Mutational analysis of a minibinder against a stress-response A/B barrel domain-containing protein

The surface covered by the binder consisted mainly of β-strands of the target, a stress-response A/B barrel domain-containing protein, together with adjoining loops and short helical stretches. It presented aromatic and aliphatic side chains as well as charged ones.

Target sequence: MIRHIVFFSARRKEDVETVRTGLQALGDIPHSSVFEVTINTKVDPLSDEIDVVVYAEFADDAALAAYKAHPLYAQTTRKVKPLRELRYSADVVAGA

Starting minibinder, 63 residues: MSEVRITFESNSDKGGESDRRRDRLAELIARLAQKAEGVPSARDVLDLFHEIAREFRALLREQ

Folding the sequences together gives this model.
């Protein structure tokens, strides 16, 4: 099982909601068993750079790859990339 | 055993101050990813991120 956790920052404060709603479209992609998007509105100075967190779960690497290959993933990337500054992705692979 | 894989992307590719901030944030996210194995939701992950960020803020205030 893979936990896919992605952290985004918006380049401008007024774009945070647009980034959040844009990223919610990723939930329409099949292959994930859990999908959540959460906005971060009050954080200390280090976390002021993180505005939106995406959390998703996948059964395996094949499911994650299919998710990333879906046309909605590319569409969302085209919409969000000009609006975001940072994207950090962490994949936690559950041990066997 | 759990395995953690980290990927970083930025619209800015300039060095200097931006690189140091990026490295600190990547370190924070790596710590969070190791702990996220036991958390059930994105909200719980965000709460843990805030806790770890407070620890780093205390260290950085000395700068």
């Amino acid at each position: 099982m893979i936990r896919h956790i992605v952290f985004f920052s918006a380049r401008r404060k007024e774009d945070v909601e647009t980034v959040r709603t844009g990223l919610q479209a990723l939930g329409d992609i099949p292959h994930s068993s859990v999908f959540e998007v959460t906005i971060n509105t009050k954080v200390d100075p280090l976390s002021d750079e993180i505005d939106v967190v995406v959390y998703a779960e996948f059964a395996d690497d094949a499911a994650l790859a299919a998710y990333k290959a879906h046309p909605l993933y590319a569409q969302t990337t085209r919409k969000v990339k000009p609006l975001r500054e940072l994207r950090y992705s962490a994949d936690v692979v559950a041990g066997a | 055993m759990s395995e953690v894989r980290i990927t970083f992307e930025s619209n800015s590719d300039k060095g200097g101050e931006s690189d140091r901030r990026r490295d600190r944030l990547a370190e924070l996210i790596a710590r969070l990813a190791q702990k996220a194995e036991g958390v059930p939701s994105a909200r719980d992950v965000l709460d843990l991120f805030h806790e770890i960020a407070r620890e780093f803020r205390a260290l950085l205030r000395e700068q």

All structures and binding outcomes here were predictions, with no experimental measurements behind them. Each round mutated the best design so far, termed the reference, and was judged against it. The first reference was the starting design, which could not be placed reliably on the target.

Round 1. Arg5Thr + Ala53Tyr was predicted to be deleterious, and the starting design was retained. The mutations shortened a charged side chain on the binder's strand and added an aromatic ring to its second helix. Neither design had a dependable binding mode, so contacts could not explain the loss.

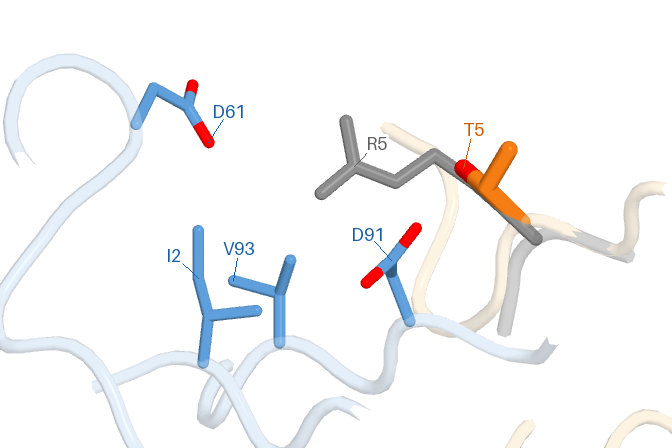
Arg5Thr with target Ile2, Asp61, Asp91 and Val93; in close-ups, the old side chain is gray, the new one orange and target residues blue. Here and below, any dashes link polar atoms that lie close in one sampled model; the text counts only contacts that most of the models share.

Round 2. Met1Ser produced a large predicted gain, and the variant became the reference. The binder now adopted a defined position, with Ser1 only grazing Gly95 and Ala96 at the target's C-terminus. The effect belonged to this single mutation, but such marginal contact did not account for its size.

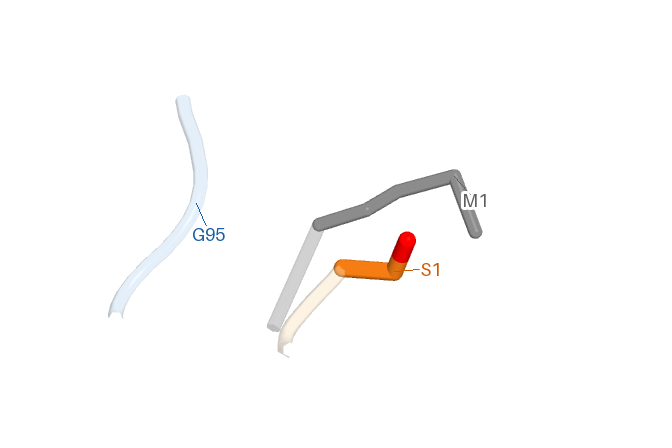
Met1Ser with target Gly95.

Round 3. With Ile6Ser + Phe8Met + Ala53Leu, predicted affinity decreased sharply, and the variant was discarded. In the reference, strand residue Ile6 rested on target Ala90, Phe8 on target Leu86 and Tyr88, and helical Ala53 on target Asp44. The variant could not be positioned reliably. Poorer hydrophobic packing along the strand or crowding at position 53 may have been responsible.

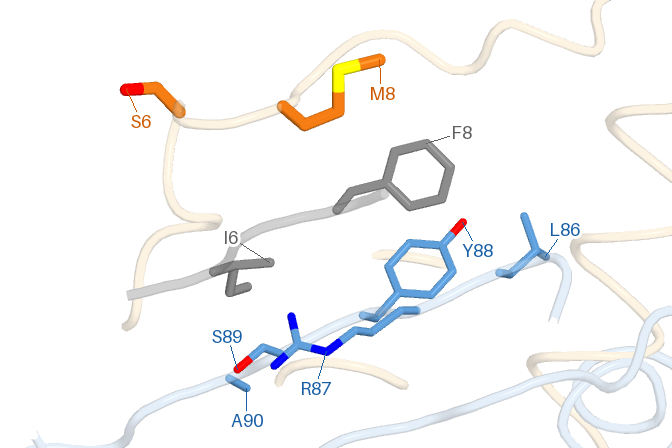
Phe8Met and Ile6Ser laid onto the earlier design's pose, with target Leu86, Tyr88 and Ala90.

Round 4. Thr7Pro + Phe8Ile + Asn11Tyr caused a large predicted loss and was not kept. Binder Thr7 had paired backbone to backbone with target Ser89, while Phe8 covered target Leu86 and Tyr88. Loop residue Asn11 had hydrogen-bonded to target Arg84 and the backbones of Lys81, Arg84 and Glu85. No credible complex remained. Proline lacks an amide hydrogen and suits strands poorly, and tyrosine cannot mimic a compact amide, so several causes were plausible.

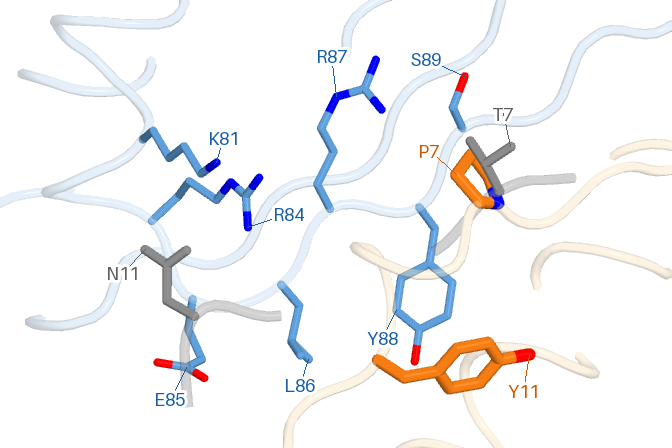
Asn11Tyr and Thr7Pro laid onto the earlier design's pose, with target Lys81, Arg84, Glu85 and Ser89.

Round 5. Glu9Trp was predicted to be strongly deleterious, leaving the reference unchanged. On the binder's strand, Glu9 had formed a salt bridge with target Arg84 and lain against target Arg87, pairing with its backbone. Tryptophan alone was enough to leave the binding mode undefined, suggesting that this basic patch suited a carboxylate much better than a bulky neutral ring.

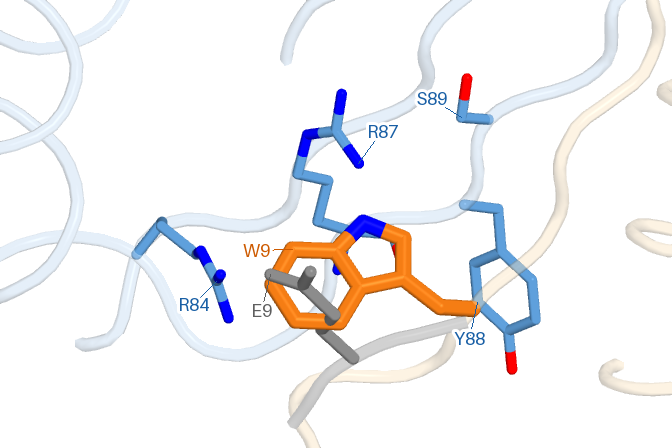
Glu9Trp laid onto the earlier design's pose, with target Arg84 and Arg87.

Round 6. Arg24Trp + Ile29Met greatly decreased predicted affinity and was rejected. Both positions lay in the binder's first helix, where Arg24 had leaned on target Leu46 and Ile29 on target Phe7 and Tyr88. The variant's placement was uncertain. The indole or the longer, flexible methionine may have disturbed the seating of this helix, but their effects were not separated.

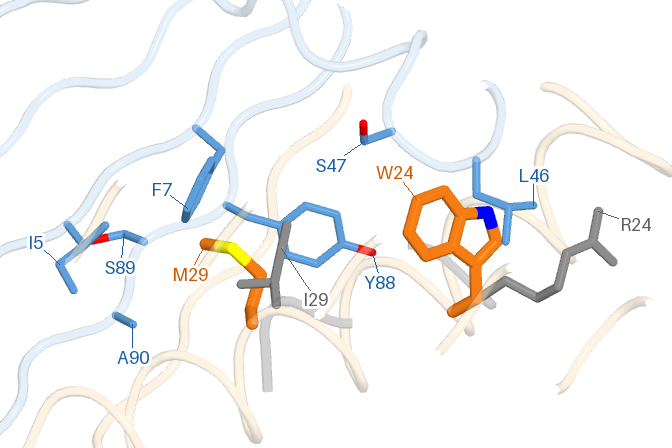
Ile29Met and Arg24Trp with target Phe7, Leu46 and Tyr88.

Round 7. Ser2Thr + Leu25Phe + Pro40Leu gave a predicted loss, and the reference stood. In the first helix, Phe25 preserved packing with target Ile50 and Tyr88 and also reached Phe7. In the loops, Thr2 remained peripheral, and Leu40 lost the proline's faint contact with target Val34 and Tyr55. Although new packing appeared elsewhere, binder Ile6 left target Ala90, Arg21 lost its salt bridge to target Asp48, and Arg22 its backbone hydrogen bond to target Tyr88. The larger ring may have shifted the helix.

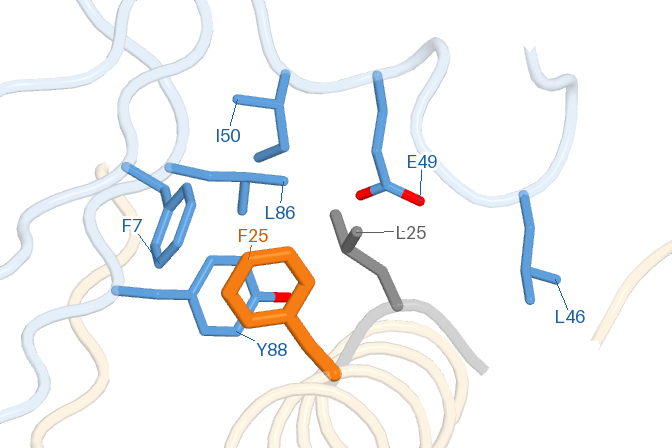
Leu25Phe with target Phe7, Ile50 and Tyr88.

Round 8. Leu25Tyr + Phe49Met was predicted to be deleterious and was dropped. Binder Tyr25 stayed on target Tyr88 but exchanged packing against Ile50 for a hydrogen bond to Glu49. In the second helix, Met49 contacted target Val53 and Tyr55, whereas phenylalanine had covered Ser47 and Ile50. Binder Arg21 and Arg22 lost the same interactions as in round 7, and Ala26 left target Tyr88. Both rounds were consistent with a site better sized for leucine at position 25, although neither isolated it.

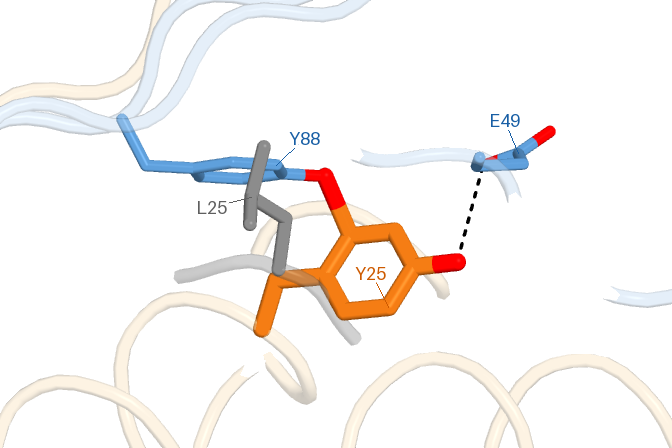
Leu25Tyr with target Glu49 and Tyr88, the old binder laid onto the new pose.

Round 9. Ser10Asp + His50Asn led to a large predicted loss and was not adopted. Strand residue Ser10 had hydrogen-bonded to target Glu85, while His50, in the second helix, had bonded to target Asn40 and Ser47 and touched Val43. The variant lacked a trustworthy bound structure. Repulsion between the new aspartate and target Glu85 was a plausible cause.

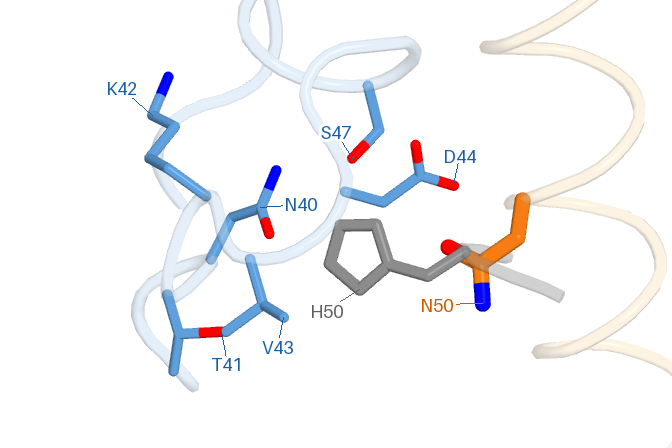
His50Asn with target Asn40, Val43 and Ser47.

Round 10. Ile29Val + Pro40Ser + Leu46Val increased predicted affinity, and all three were carried forward. Binder Val29 retained contact with target Phe7 and Tyr88, and Ser40 brushed target Glu57 as well as Val34 and Tyr55. In the second helix, Val46 kept target Val53 but relinquished Thr38 and Asn40. Binder Val39, Val45 and Phe49 gained packing against target Tyr55, Val53 and Phe7, respectively. The smaller side chains may together have let the binder settle closer to the sheet.

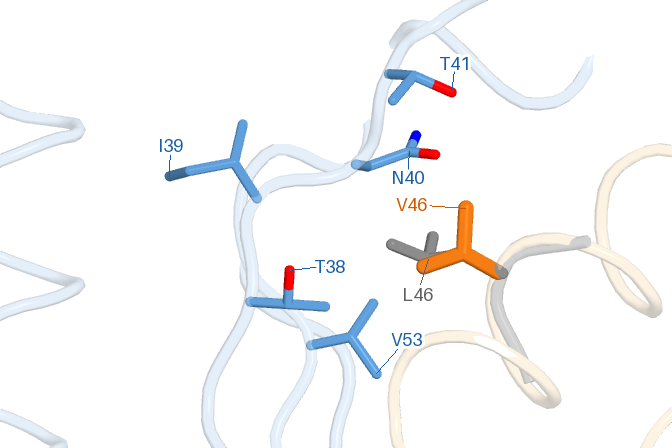
Leu46Val with target Thr38, Asn40 and Val53.

Round 11. Glu37Asp + His50Asn was predicted to be strongly beneficial and supplied the new reference. Loop residue 37 kept its backbone hydrogen bond to target Arg3. Binder Asn50 preserved the histidine's contacts with target Asn40 and Val43 and added hydrogen bonds to Thr41 and Ser47. Binder Leu28, Val46 and Ala53 also gained packing on target Ser47, Thr41 and Leu46, respectively. The compact amide appeared to suit this polar stretch, although Asp37 may have contributed. The loss in round 9 therefore probably reflected Ser10Asp or the earlier sequence background.

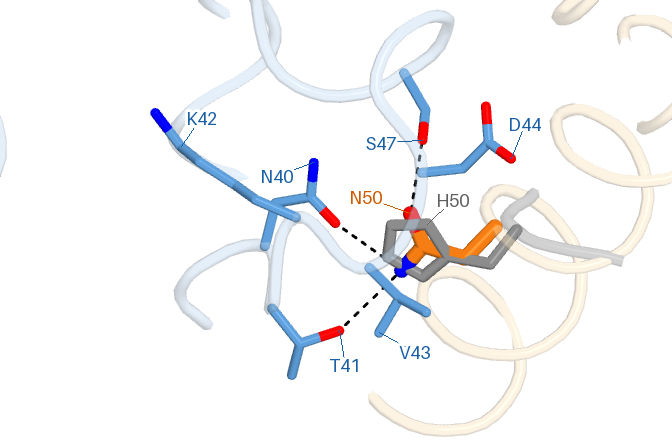
His50Asn with target Asn40, Thr41, Val43 and Ser47.

Round 12. After Val4Lys + Asn50Met + Ala53Lys, predicted affinity decreased steeply, and the reference was retained. Strand residue Val4 had only skimmed target Asp91, but Asn50 had held the polar network just described, and Ala53 had fitted against target Asp44, Leu46 and Ser47. No reliable binding mode emerged. Methionine could not reproduce the amide's hydrogen bonds, and lysine may have been too long for position 53.

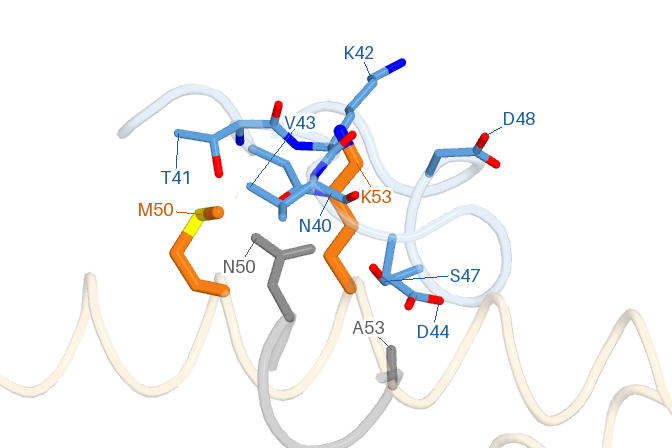
Asn50Met and Ala53Lys laid onto the earlier design's pose, with target Asn40, Thr41, Asp44 and Ser47.

Round 13. Ser2Asn + Thr7Arg + Ser10Ala yielded a predicted gain and entered the reference. Whereas binder Ser2 had scarcely reached target Val93, Asn2 lay against Val92 and Val93 and hydrogen-bonded to the Gly95 backbone. Binder Arg7 maintained backbone pairing with target Ser89. Binder Ala10 gave up the hydrogen bond to target Glu85, keeping only light contact nearby. Better anchoring of the N-terminal loop may have outweighed that loss.

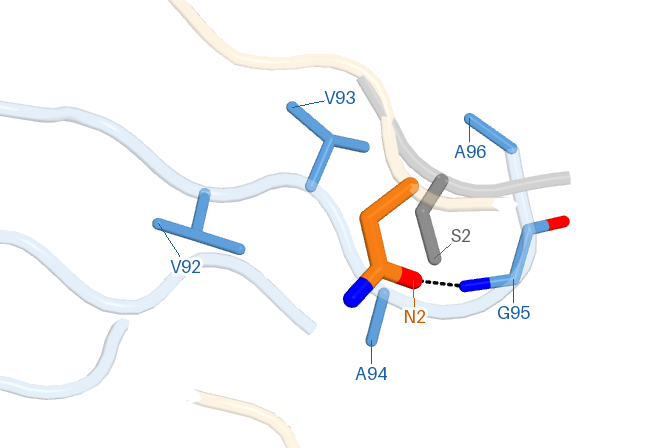
Ser2Asn with target Val92, Val93 and Gly95.

Round 14. Arg22His + Arg24Gln + Phe56Leu was predicted to be deleterious and was set aside. In the first helix, His22 kept the packing on target Leu86 and the backbone hydrogen bond to Tyr88, but lost the salt bridge to Glu85. Binder Gln24 and Leu56 engaged target Leu46 more closely, and Arg21 gained polar contacts with target Pro45 and Asp48. These apparently did not compensate, particularly as binder Glu9 also lost its salt bridge to target Arg87 and Ala26 its packing on target Tyr88.

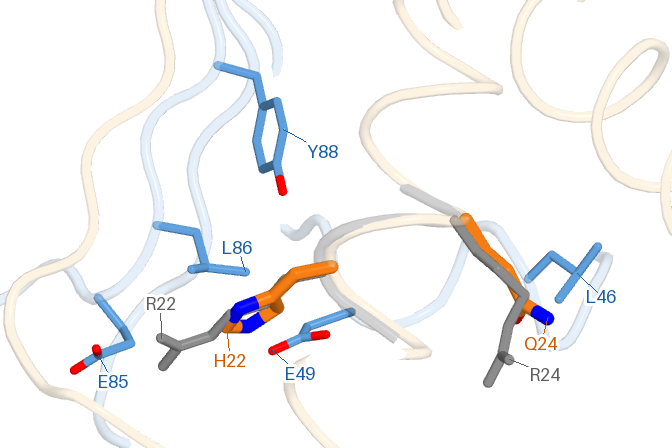
Arg22His and Arg24Gln with target Leu46, Glu85, Leu86 and Tyr88.

Round 15. Ser18Arg + Arg21Lys + Arg22His, all in the first helix, decreased predicted affinity and was not retained. Position 18 made no persistent target contact before or after. Binder Lys21 formed a salt bridge with target Glu49, which the arginine had only grazed. This new ion pair seemingly failed to offset the one that His22 again lost with target Glu85.

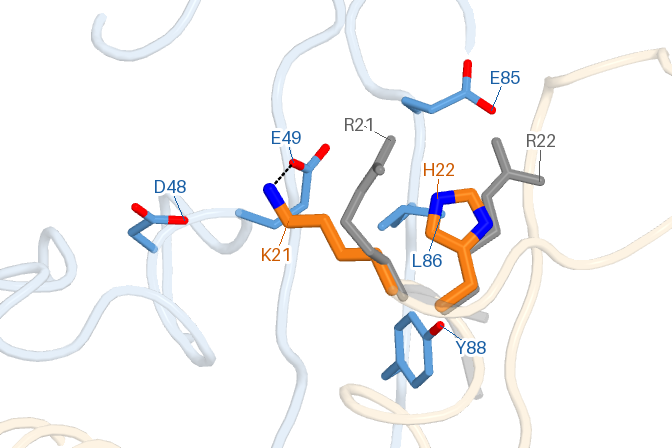
Arg22His and Arg21Lys with target Glu49, Glu85, Leu86 and Tyr88.

Round 16. Arg22His alone resulted in a predicted loss, so the reference was kept. Contacts with target Leu86 and Tyr88 persisted, and binder Asn50 gained a hydrogen bond to the backbone of target Val43, but the salt bridge to target Glu85 disappeared. Histidine, being shorter and mostly uncharged, probably could not replace arginine there, which may also explain the preceding two rounds.

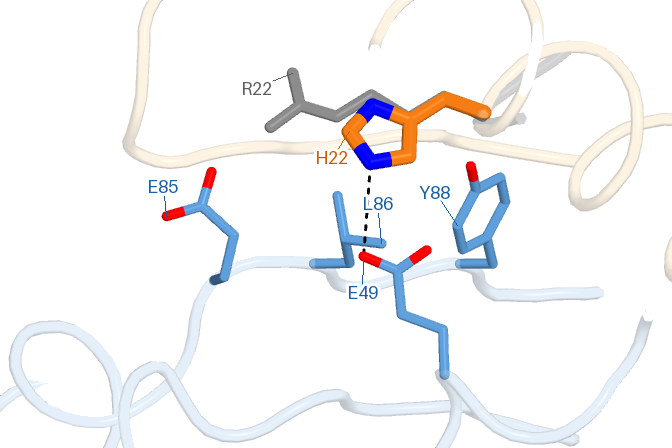
Arg22His with target Glu85, Leu86 and Tyr88.

The best design overall came from round 13 and carried Met1Ser + Ser2Asn + Thr7Arg + Ser10Ala + Ile29Val + Glu37Asp + Pro40Ser + Leu46Val + His50Asn. It showed a large predicted gain over the start, and its interface was modelled with confidence.

Final sequence: SNEVRIRFEANSDKGGESDRRRDRLAELVARLAQKADGVSSARDVVDLFNEIAREFRALLREQ

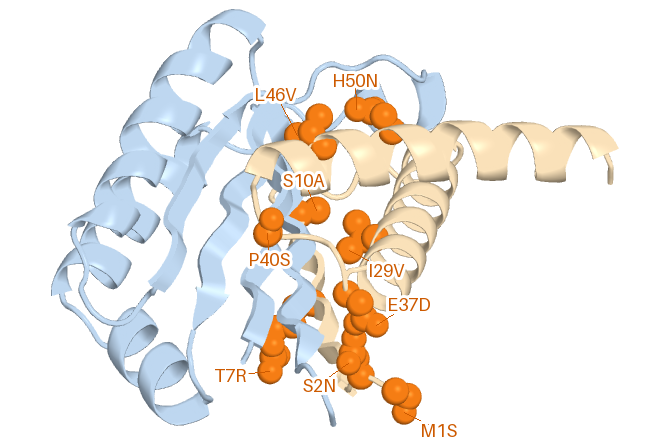
The final complex, with the target pale blue, the binder pale orange and side chains that differ from the start as orange spheres.

The predictions favored a binder strand whose residues 3, 5, 7 and 9 paired with the backbone of target Val93, Asp91, Ser89 and Arg87. This strand carried hydrophobic Ile6 and aromatic Phe8 and was flanked by hydrogen-bonding asparagines at positions 2 and 11. Single mutations gave the clearest support for complementary charges: glutamate at position 9 facing target Arg84 and Arg87, and arginine at 22 facing target Glu85. Serine was also preferred to methionine at position 1, for reasons the contacts left unclear.

On the helices, the favored pattern was modest aliphatic side chains at positions 25, 29 and 46, with phenylalanine at 49, over target Phe7, Ile50, Val53 and Tyr88. A compact amide at 50 and alanine at 53 fitted the target segment from Asn40 to Ser47. The predictions argued against tryptophan at 9 and histidine at 22. Less certainly, because these mutations came in combinations, they disfavored proline in the strand, an acid at 10, aromatic rings at 25, methionine at 50 and larger side chains at 53.